# Substitutions at a nanobody interface with a Burkholderiales protein

The target is the nascent polypeptide-associated complex subunit alpha-like UBA domain-containing protein from Burkholderiales.

Target sequence: MISPAQPTGAKPLTIARTKTQKVKDALEVAGAELVLTNEVLQEALPDEAKEDALVSRALEQNLEVESKVQQAADELTAVTKLLKAEEAHTEKLEKVIEGLVEANKK

Starting nanobody (numbered sequentially, not by an antibody scheme): QVQLQESGGGLVQAGGSLRLSCAASGSIFRIVARDWDRQAPGKQRELVATILKNGLTAYADSVKGRFTISRDNAKNTVYLQMNSLKPEDTAVYYCNAEANPRPFAYTEYWGQGTQVTVSS

A model of the two together, with the target as the first chain:
């Protein structure tokens, strides 16, 4: 017979939401730094340097990395939203179950 | 600045249908998600439905199979088709947009809400 355990720490869903939020926050900082770096490179480099094949390729790769980081941050924003909603839903269900348990004691 | 305007709420008999609309206006850099949330009296606000930028949808268990979220990108409008309505669906329905007014800066925008009342 398995006894119900009483949780004494953070719930796994809350841990997942918190960890996801931390990664999202880190990506937002890194993304803002990429945006600034790409803006500075675009403004500071002379047009002739931008035509060099190696420089042009590096600039394209930086913009592609920025785009990929933006997409990852968008996905984590969506995941965090869904985890918050599921966390709230689980708390609501726990209250309903507690009420049903109390009603069954009568 | 982004402004969201809900419409379509009202009084309906149980088993009936309503379609909510949420039009977005103003300058938005990028929209990541559009949601419908609801709040019944004395209850916490809860997510009802979401549609993500890539078109993926998700629903609360309590409305799955009865509600459908959709969008018209040309009109910057999202819809919530609510079928087989129950008295438990009575609430103020809010639309939400999660968007980037600047790259990597995420902000939520909320509408004023529209009342949906389902009589038994």
């Amino acid at each position: 017979m398995i006894s119900p355990a009483q949780p004494t720490g953070a719930k796994p869903l809350t841990i997942a939401r918190t960890k996801t939020q931390k990664v999202k926050d880190a990506l937002e900082v890194a993304g803002a730094e990429l945006v600034l770096t790409n803006e500075v490179l675009q403004e500071a480099l002379p047009d002739e340097a931008k035509e060099d094949a190696l420089v042009s390729r590096a600039l394209e790769q930086n913009l592609e990395v920025e785009s990929k980081v933006q997409q990852a941050a968008d996905e984590l924003t969506a995941v965090t939203k869904l985890l918050k909603a599921e966390e709230a839903h689980t708390e609501k269900l726990e209250k309903v179950i507690e009420g049903l348990v109390e009603a069954n004691k009568k | 600045q982004v402004q969201l305007q809900e419409s379509g709420g009202g009084l309906v008999q149980a088993g009936g249908s309503l379609r909510l609309s949420c039009a977005a206006s103003g300058s938005i850099f990028r929209i990541v998600a559009r949601d419908w949330d609801r709040q019944a009296p004395g209850k916490q606000r809860e997510l009802v439905a979401t549609i993500l930028k890539n078109g993926l949808t998700a629903y609360a268990d309590s409305v799955k199979g009865r509600f459908t979220i959709s969008r018209d990108n040309a009109k910057n409008t999202v819809y919530l088709q609510m079928n087989s309505l129950k008295p438990e669906d009575t609430a103020v329905y809010y639309c939400n947009a999660e968007a980037n007014p600047r790259p990597f800066a995420y902000t939520e925008y909320w509408g004023q809400g529209t009342q949906v009342t389902v009589s038994s």

Every structure and outcome here is a computed prediction, and none is measured in an assay.

## The CDR loops around target Q70 and D74

The first variant combines T50→W and Y106→D. Binder T50, in CDR2, only grazes target K81 and L82. Binder Y106, in CDR3, lies against target E28, A73, D74 and T77 and hydrogen-bonds to Q70 and D74. Incorporating the pair is predicted to reduce affinity greatly, and no reliable bound structure emerges. Aspartate probably fits poorly beside the target's acidic E28 and D74, though the bulky tryptophan may contribute.

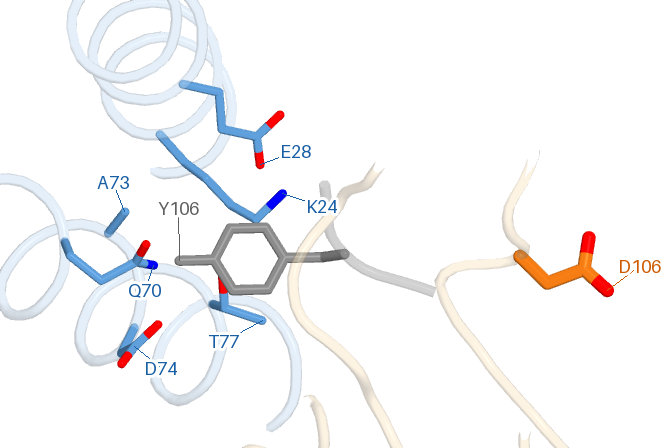
Y106→D overlaid on the earlier pose, with the old side chain gray, the new one orange, and target residues including E28, Q70 and D74 blue. These views use one predicted model apiece and draw its polar contacts as dashes; the text follows the consensus of the predictions, so the two can differ.

Next is V32→I in CDR1, where the valine touches target D74. With this substitution, predicted binding comes out stronger than for the starting design, and the variant becomes the current lead. Isoleucine keeps that contact and also reaches target T77 and A78, so its extra carbon likely fills space along the helix.

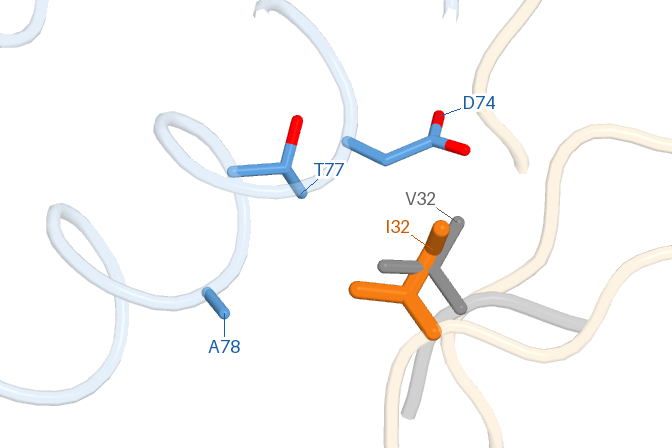
V32→I with target D74, T77 and A78.

A CDR3 variant carries N100→Q, F104→G, Y106→H and E108→H. Binder N100 brushes target Q70 and D74, and binder E108 forms a salt bridge with target K81. Near the Y106 ring, binder F104 nestles among target E28, G31, V35, V69, Q70 and A73. So altered, the nanobody is expected to bind far less readily and cannot be placed with confidence. Losing both large aromatic side chains is a plausible cause, but no substitution is isolated.

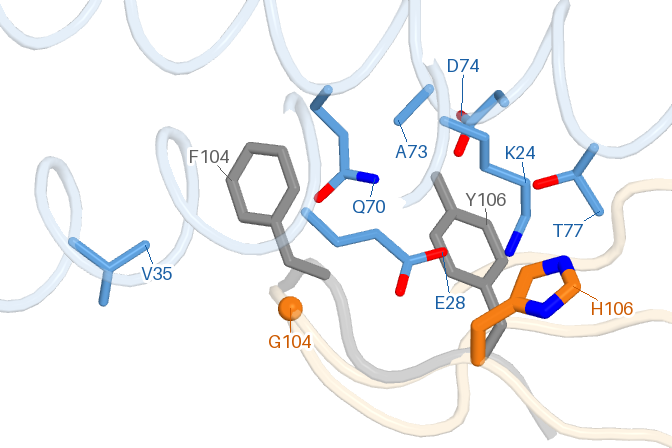
F104→G and Y106→H overlaid on the earlier pose, with target residues including E28, V35, Q70 and D74.

The following variant pairs N100→R, at the light contact with target Q70 and D74, with E108→D, which shortens the acid bridging to target K81. The prediction classifies it as affinity-enhancing, and both substitutions join the current lead. Binder R100 lies against target Q70 and D74, hydrogen-bonding to the first and forming a salt bridge with the second, while binder Y106 gains a hydrogen bond to the target's A73 backbone. These gains apparently outweigh the losses: binder D108 only skims target K81, binder R30 lets go of target Q70 and D74, and binder F104 leaves target E28.

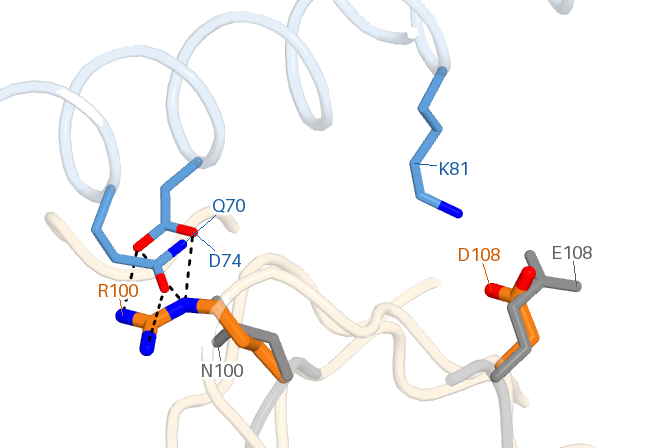
N100→R and E108→D with target Q70, D74 and K81.

R100→N then reverts only the arginine that engages target Q70 and D74. This variant is a weaker predicted binder than the current lead. Asparagine hydrogen-bonds to target D74, but the salt bridge goes, as does binder Y106's bond to the target's A73 backbone. This single change shows that arginine matters, probably through its reach and positive charge.

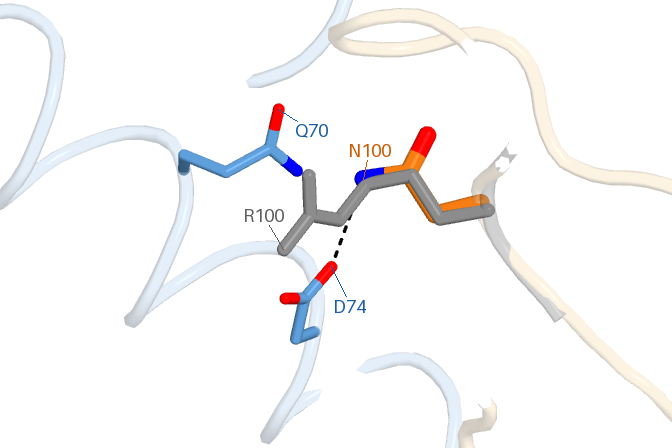
R100→N with target Q70 and D74.

## The helix surface from target D74 to K81

I32→R and A33→Y enlarge neighboring CDR1 residues, the first touching target D74, T77 and A78 and the second target K81. Incorporating them is expected to reduce affinity sharply, and the complex has no dependable arrangement. Arginine might seem suited to target D74, but one or both new side chains may be too large this close to the helix.

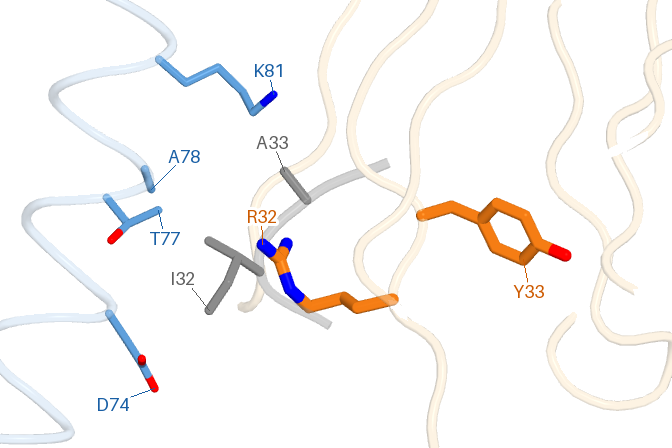
I32→R and A33→Y overlaid on the earlier pose, with target D74, T77, A78 and K81.

Another variant combines E98→Y, R100→L, P103→E and Y106→F in CDR3. Binder E98 touches target T77 and forms a salt bridge with K81, binder P103 grazes target V35 and Q70, and binder R100 and Y106 both bond to target Q70 and D74. With these substitutions, modelled binding comes out far weaker than for the current lead. No trustworthy structure remains to inspect, but the variant removes charged and hydroxyl groups that match this polar surface, which likely contributes.

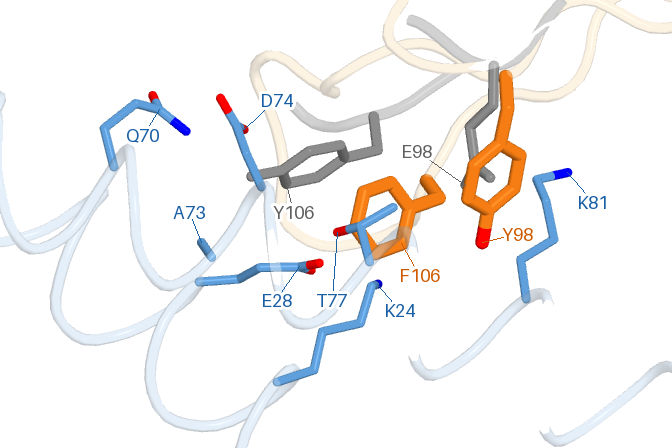
Y106→F and E98→Y overlaid on the earlier pose, with target residues including Q70, D74, T77 and K81.

L52→T changes a CDR2 leucine resting on target A78. The nanobody is now predicted to bind less readily. Threonine hardly reaches that alanine, binder I32 loses it too, and binder A33 and E98 loosen against target K81. Binder A58 and F104 gain contact with target L82 and E28, respectively, but binder D61 approaches the like-charged target E86. The longer, nonpolar leucine seems the better cover for alanine's methyl group.

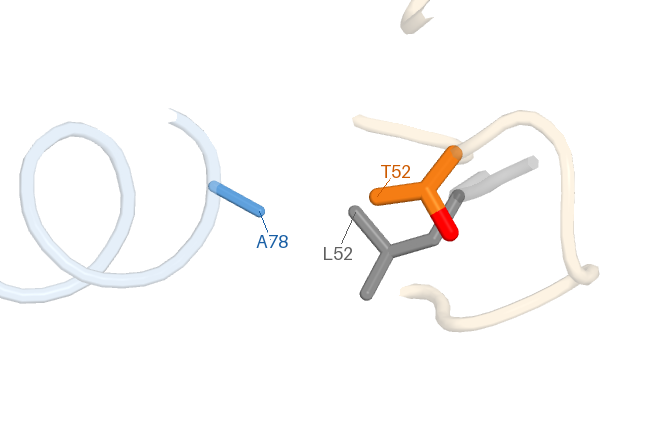
L52→T with target A78.

D35→Y, E98→Q, R100→L and Y106→A come together. Binder D35, in CDR1, and E98 both form salt bridges with target K81, while binder R100 and Y106 hold target Q70 and D74. The computed classification is strongly affinity-reducing, with no convincing bound geometry. Stripping partners from both target K81 and D74 probably costs too much, although the shares cannot be separated.

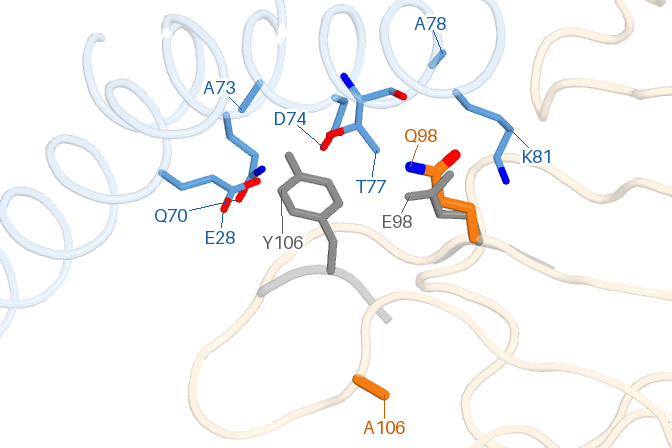
Y106→A and E98→Q overlaid on the earlier pose, with target residues including Q70, D74, T77 and K81.

I28→T alters a CDR1 residue with no lasting target contact, and E98→V accompanies it, replacing the glutamate against target T77 and K81. This variant is about the same as the current lead in predicted binding and is not carried forward. Valine still touches target K81, without a salt bridge. Binder F104 regains target E28, while binder I32 and A33 lose target A78 and K81, respectively. The charge at binder position 98 appears dispensable, perhaps because binder D35 still pairs with the lysine.

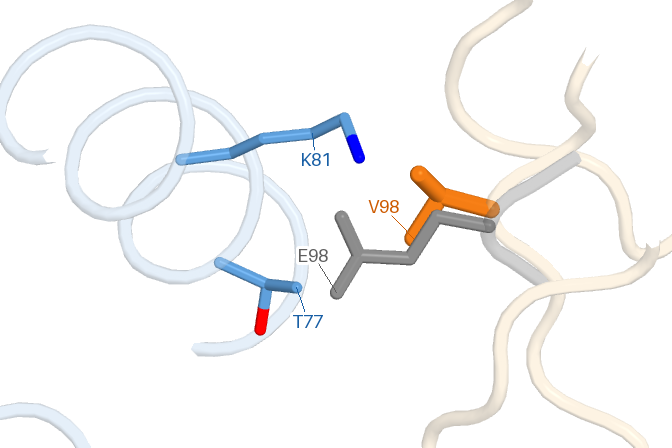
E98→V with target T77 and K81.

## CDR3 and its neighbors across the target helices

I32→V restores the shorter CDR1 side chain where isoleucine meets target D74, T77 and A78. Alongside it, F104→L replaces the ring lying among target G31, V35, V69, Q70 and A73. Incorporating both is predicted to reduce affinity greatly, leaving the nanobody's placement uncertain. Since the starting design has a defined interface with V32, suspicion falls mainly on leucine, which may not fill the space beside the target's small G31 and A73 as a flat ring does.

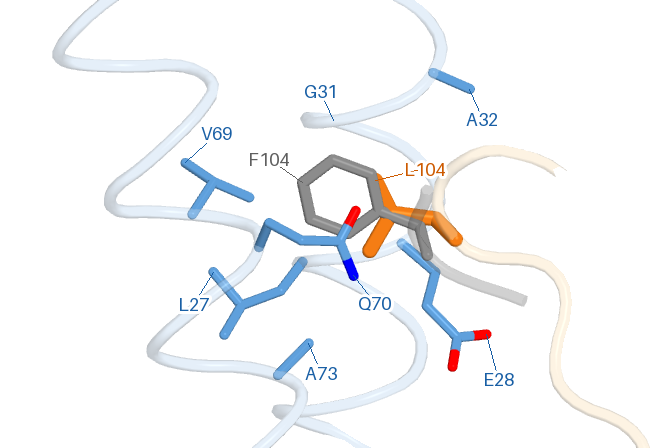
F104→L with target residues including G31, V69, Q70 and A73.

E98→Y and D108→L replace two binder acids, the first bridging to target K81 and the second only skimming it. With this pair, computed binding comes out far weaker than for the current lead. Tyrosine lies against target T77 and K81, leucine makes no persistent contact, and binder I32 loses target A78. These contacts do not fully explain so large a drop. Because valine is tolerated at binder position 98, tyrosine's bulk or the loss of both acids together may be responsible.

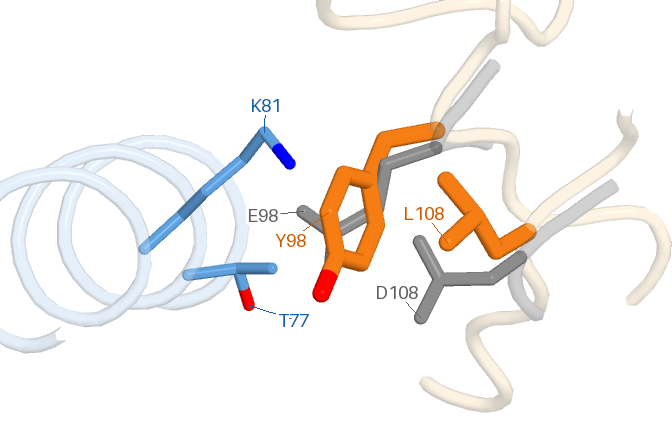
E98→Y and D108→L with target T77 and K81.

A33→V, T50→M, R100→D and Y106→I span all three CDRs. Binder A33 touches target K81, binder T50 grazes target L82, and binder R100 and Y106 bond to target Q70 and D74. Thus changed, the nanobody is expected to bind less readily. Valine meets target A78 and K81, methionine meets target K81 and L82, and binder R30 recovers its salt bridge to target D74. However, aspartate merely brushes target Q70, and isoleucine keeps target E28 and T77 without tyrosine's bonds to Q70 and D74. The added packing apparently cannot repay the lost polar contacts.

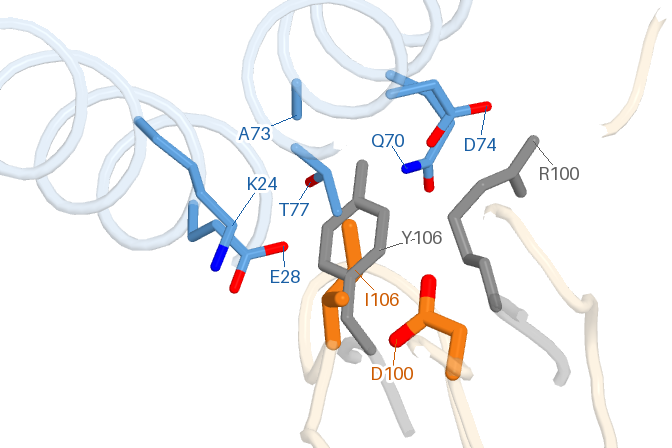
Y106→I and R100→D with target residues including E28, Q70, D74 and T77.

The next variant carries A33→Q, K53→S, L56→E and E98→V. Binder A33 and E98 both contact target K81, whereas K53 and L56 in CDR2 have no consistent target partner. The prediction classifies it as affinity-enhancing, and it becomes the current lead. Glutamine rests on target A78 and valine on target K81, while binder I32 leaves target A78 and binder D35 keeps its salt bridge with less packing. The contacts do not clearly explain the gain. E98→V also appears in a neutral variant, so the other substitutions may contribute, but none is isolated.

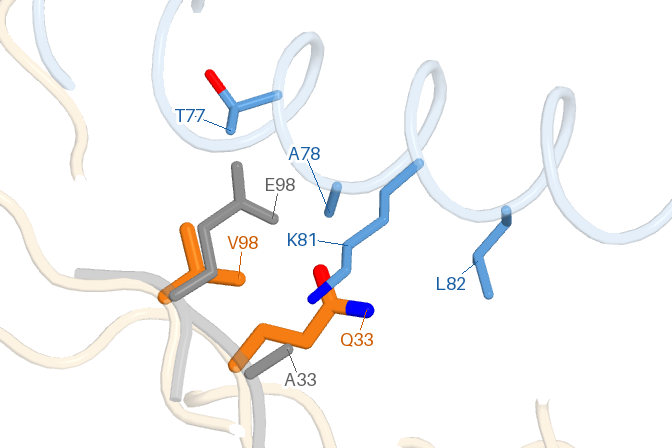
E98→V and A33→Q with target T77, A78, K81 and L82.

Q33→F and F104→M replace the glutamine on target A78 and the ring beside target G31, V35 and V69. This variant is a far weaker predicted binder than the current lead and has no well-defined docking position. As with leucine, methionine may be a poor stand-in for the ring, and phenylalanine at binder position 33 may crowd the helix.

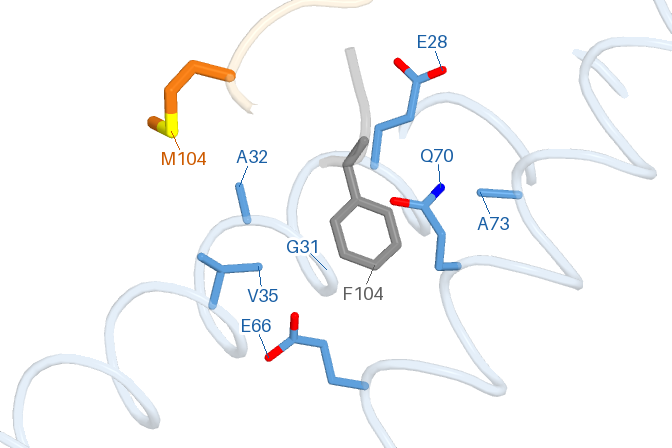
F104→M overlaid on the earlier pose, with target residues including G31, V35, Q70 and A73.

Q33→L, L52→T, N96→Q and V98→K arrive together. Binder Q33 and L52 touch target A78, while in CDR3, N96 hydrogen-bonds to target K81 and binder V98 rests against that lysine. Incorporating the set is predicted to reduce affinity greatly, and no credible complex results. The new lysine may repel target K81, and L52→T is already unfavorable alone in an earlier lead.

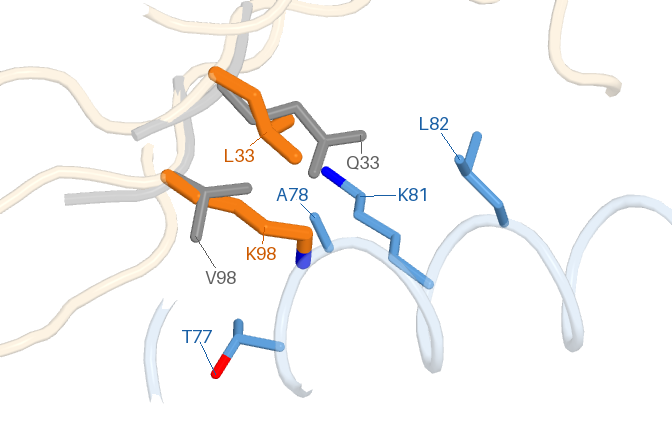
Q33→L and V98→K overlaid on the earlier pose, with target T77, A78, K81 and L82.

## The whole interface

The best design carries V32→I, A33→Q, K53→S, L56→E, E98→V, N100→R and E108→D. It is predicted to bind far better than the starting nanobody, with a confidently modelled interface.

Final sequence: QVQLQESGGGLVQAGGSLRLSCAASGSIFRIIQRDWDRQAPGKQRELVATILSNGETAYADSVKGRFTISRDNAKNTVYLQMNSLKPEDTAVYYCNAVARPRPFAYTDYWGQGTQVTVSS

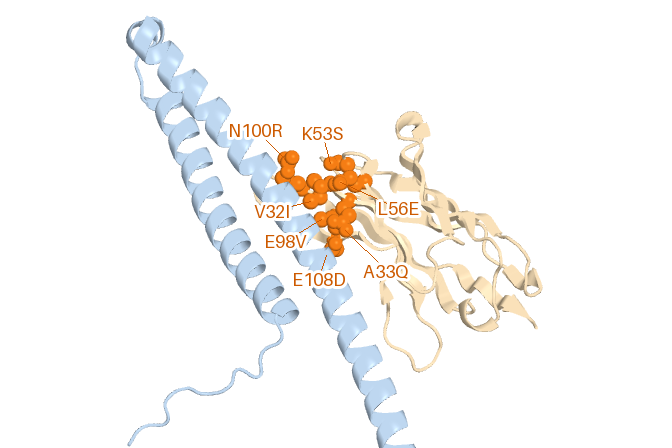
The final complex, with the target pale blue, the binder pale orange and the side chains that differ from the start as orange spheres.

The predictions favor a binder with two aromatic residues in CDR3: F104 among target G31, V35, V69 and A73, and Y106 hydrogen-bonding to target Q70 and D74. Every variant replacing either fares worse, though always with other substitutions present. Charges should complement the target, with binder R100 at target D74, binder D35 and D108 at target K81, and framework E46 at target K92. Binder N96 adds a hydrogen bond to target K81, and binder position 98 accepts either glutamate or valine.

Along the helix, the predictions favor medium-sized side chains: binder I32 on target D74 and T77, binder Q33 and L52 on target A78, and binder T50 and L47 on target L82 and A85, respectively. They disfavor shortening binder L52 or R100. Less certainly, since the evidence comes from combined substitutions, they also disfavor aromatic bulk at binder positions 33 and 98, acids facing target D74, and adding positive charge or removing several acids around target K81.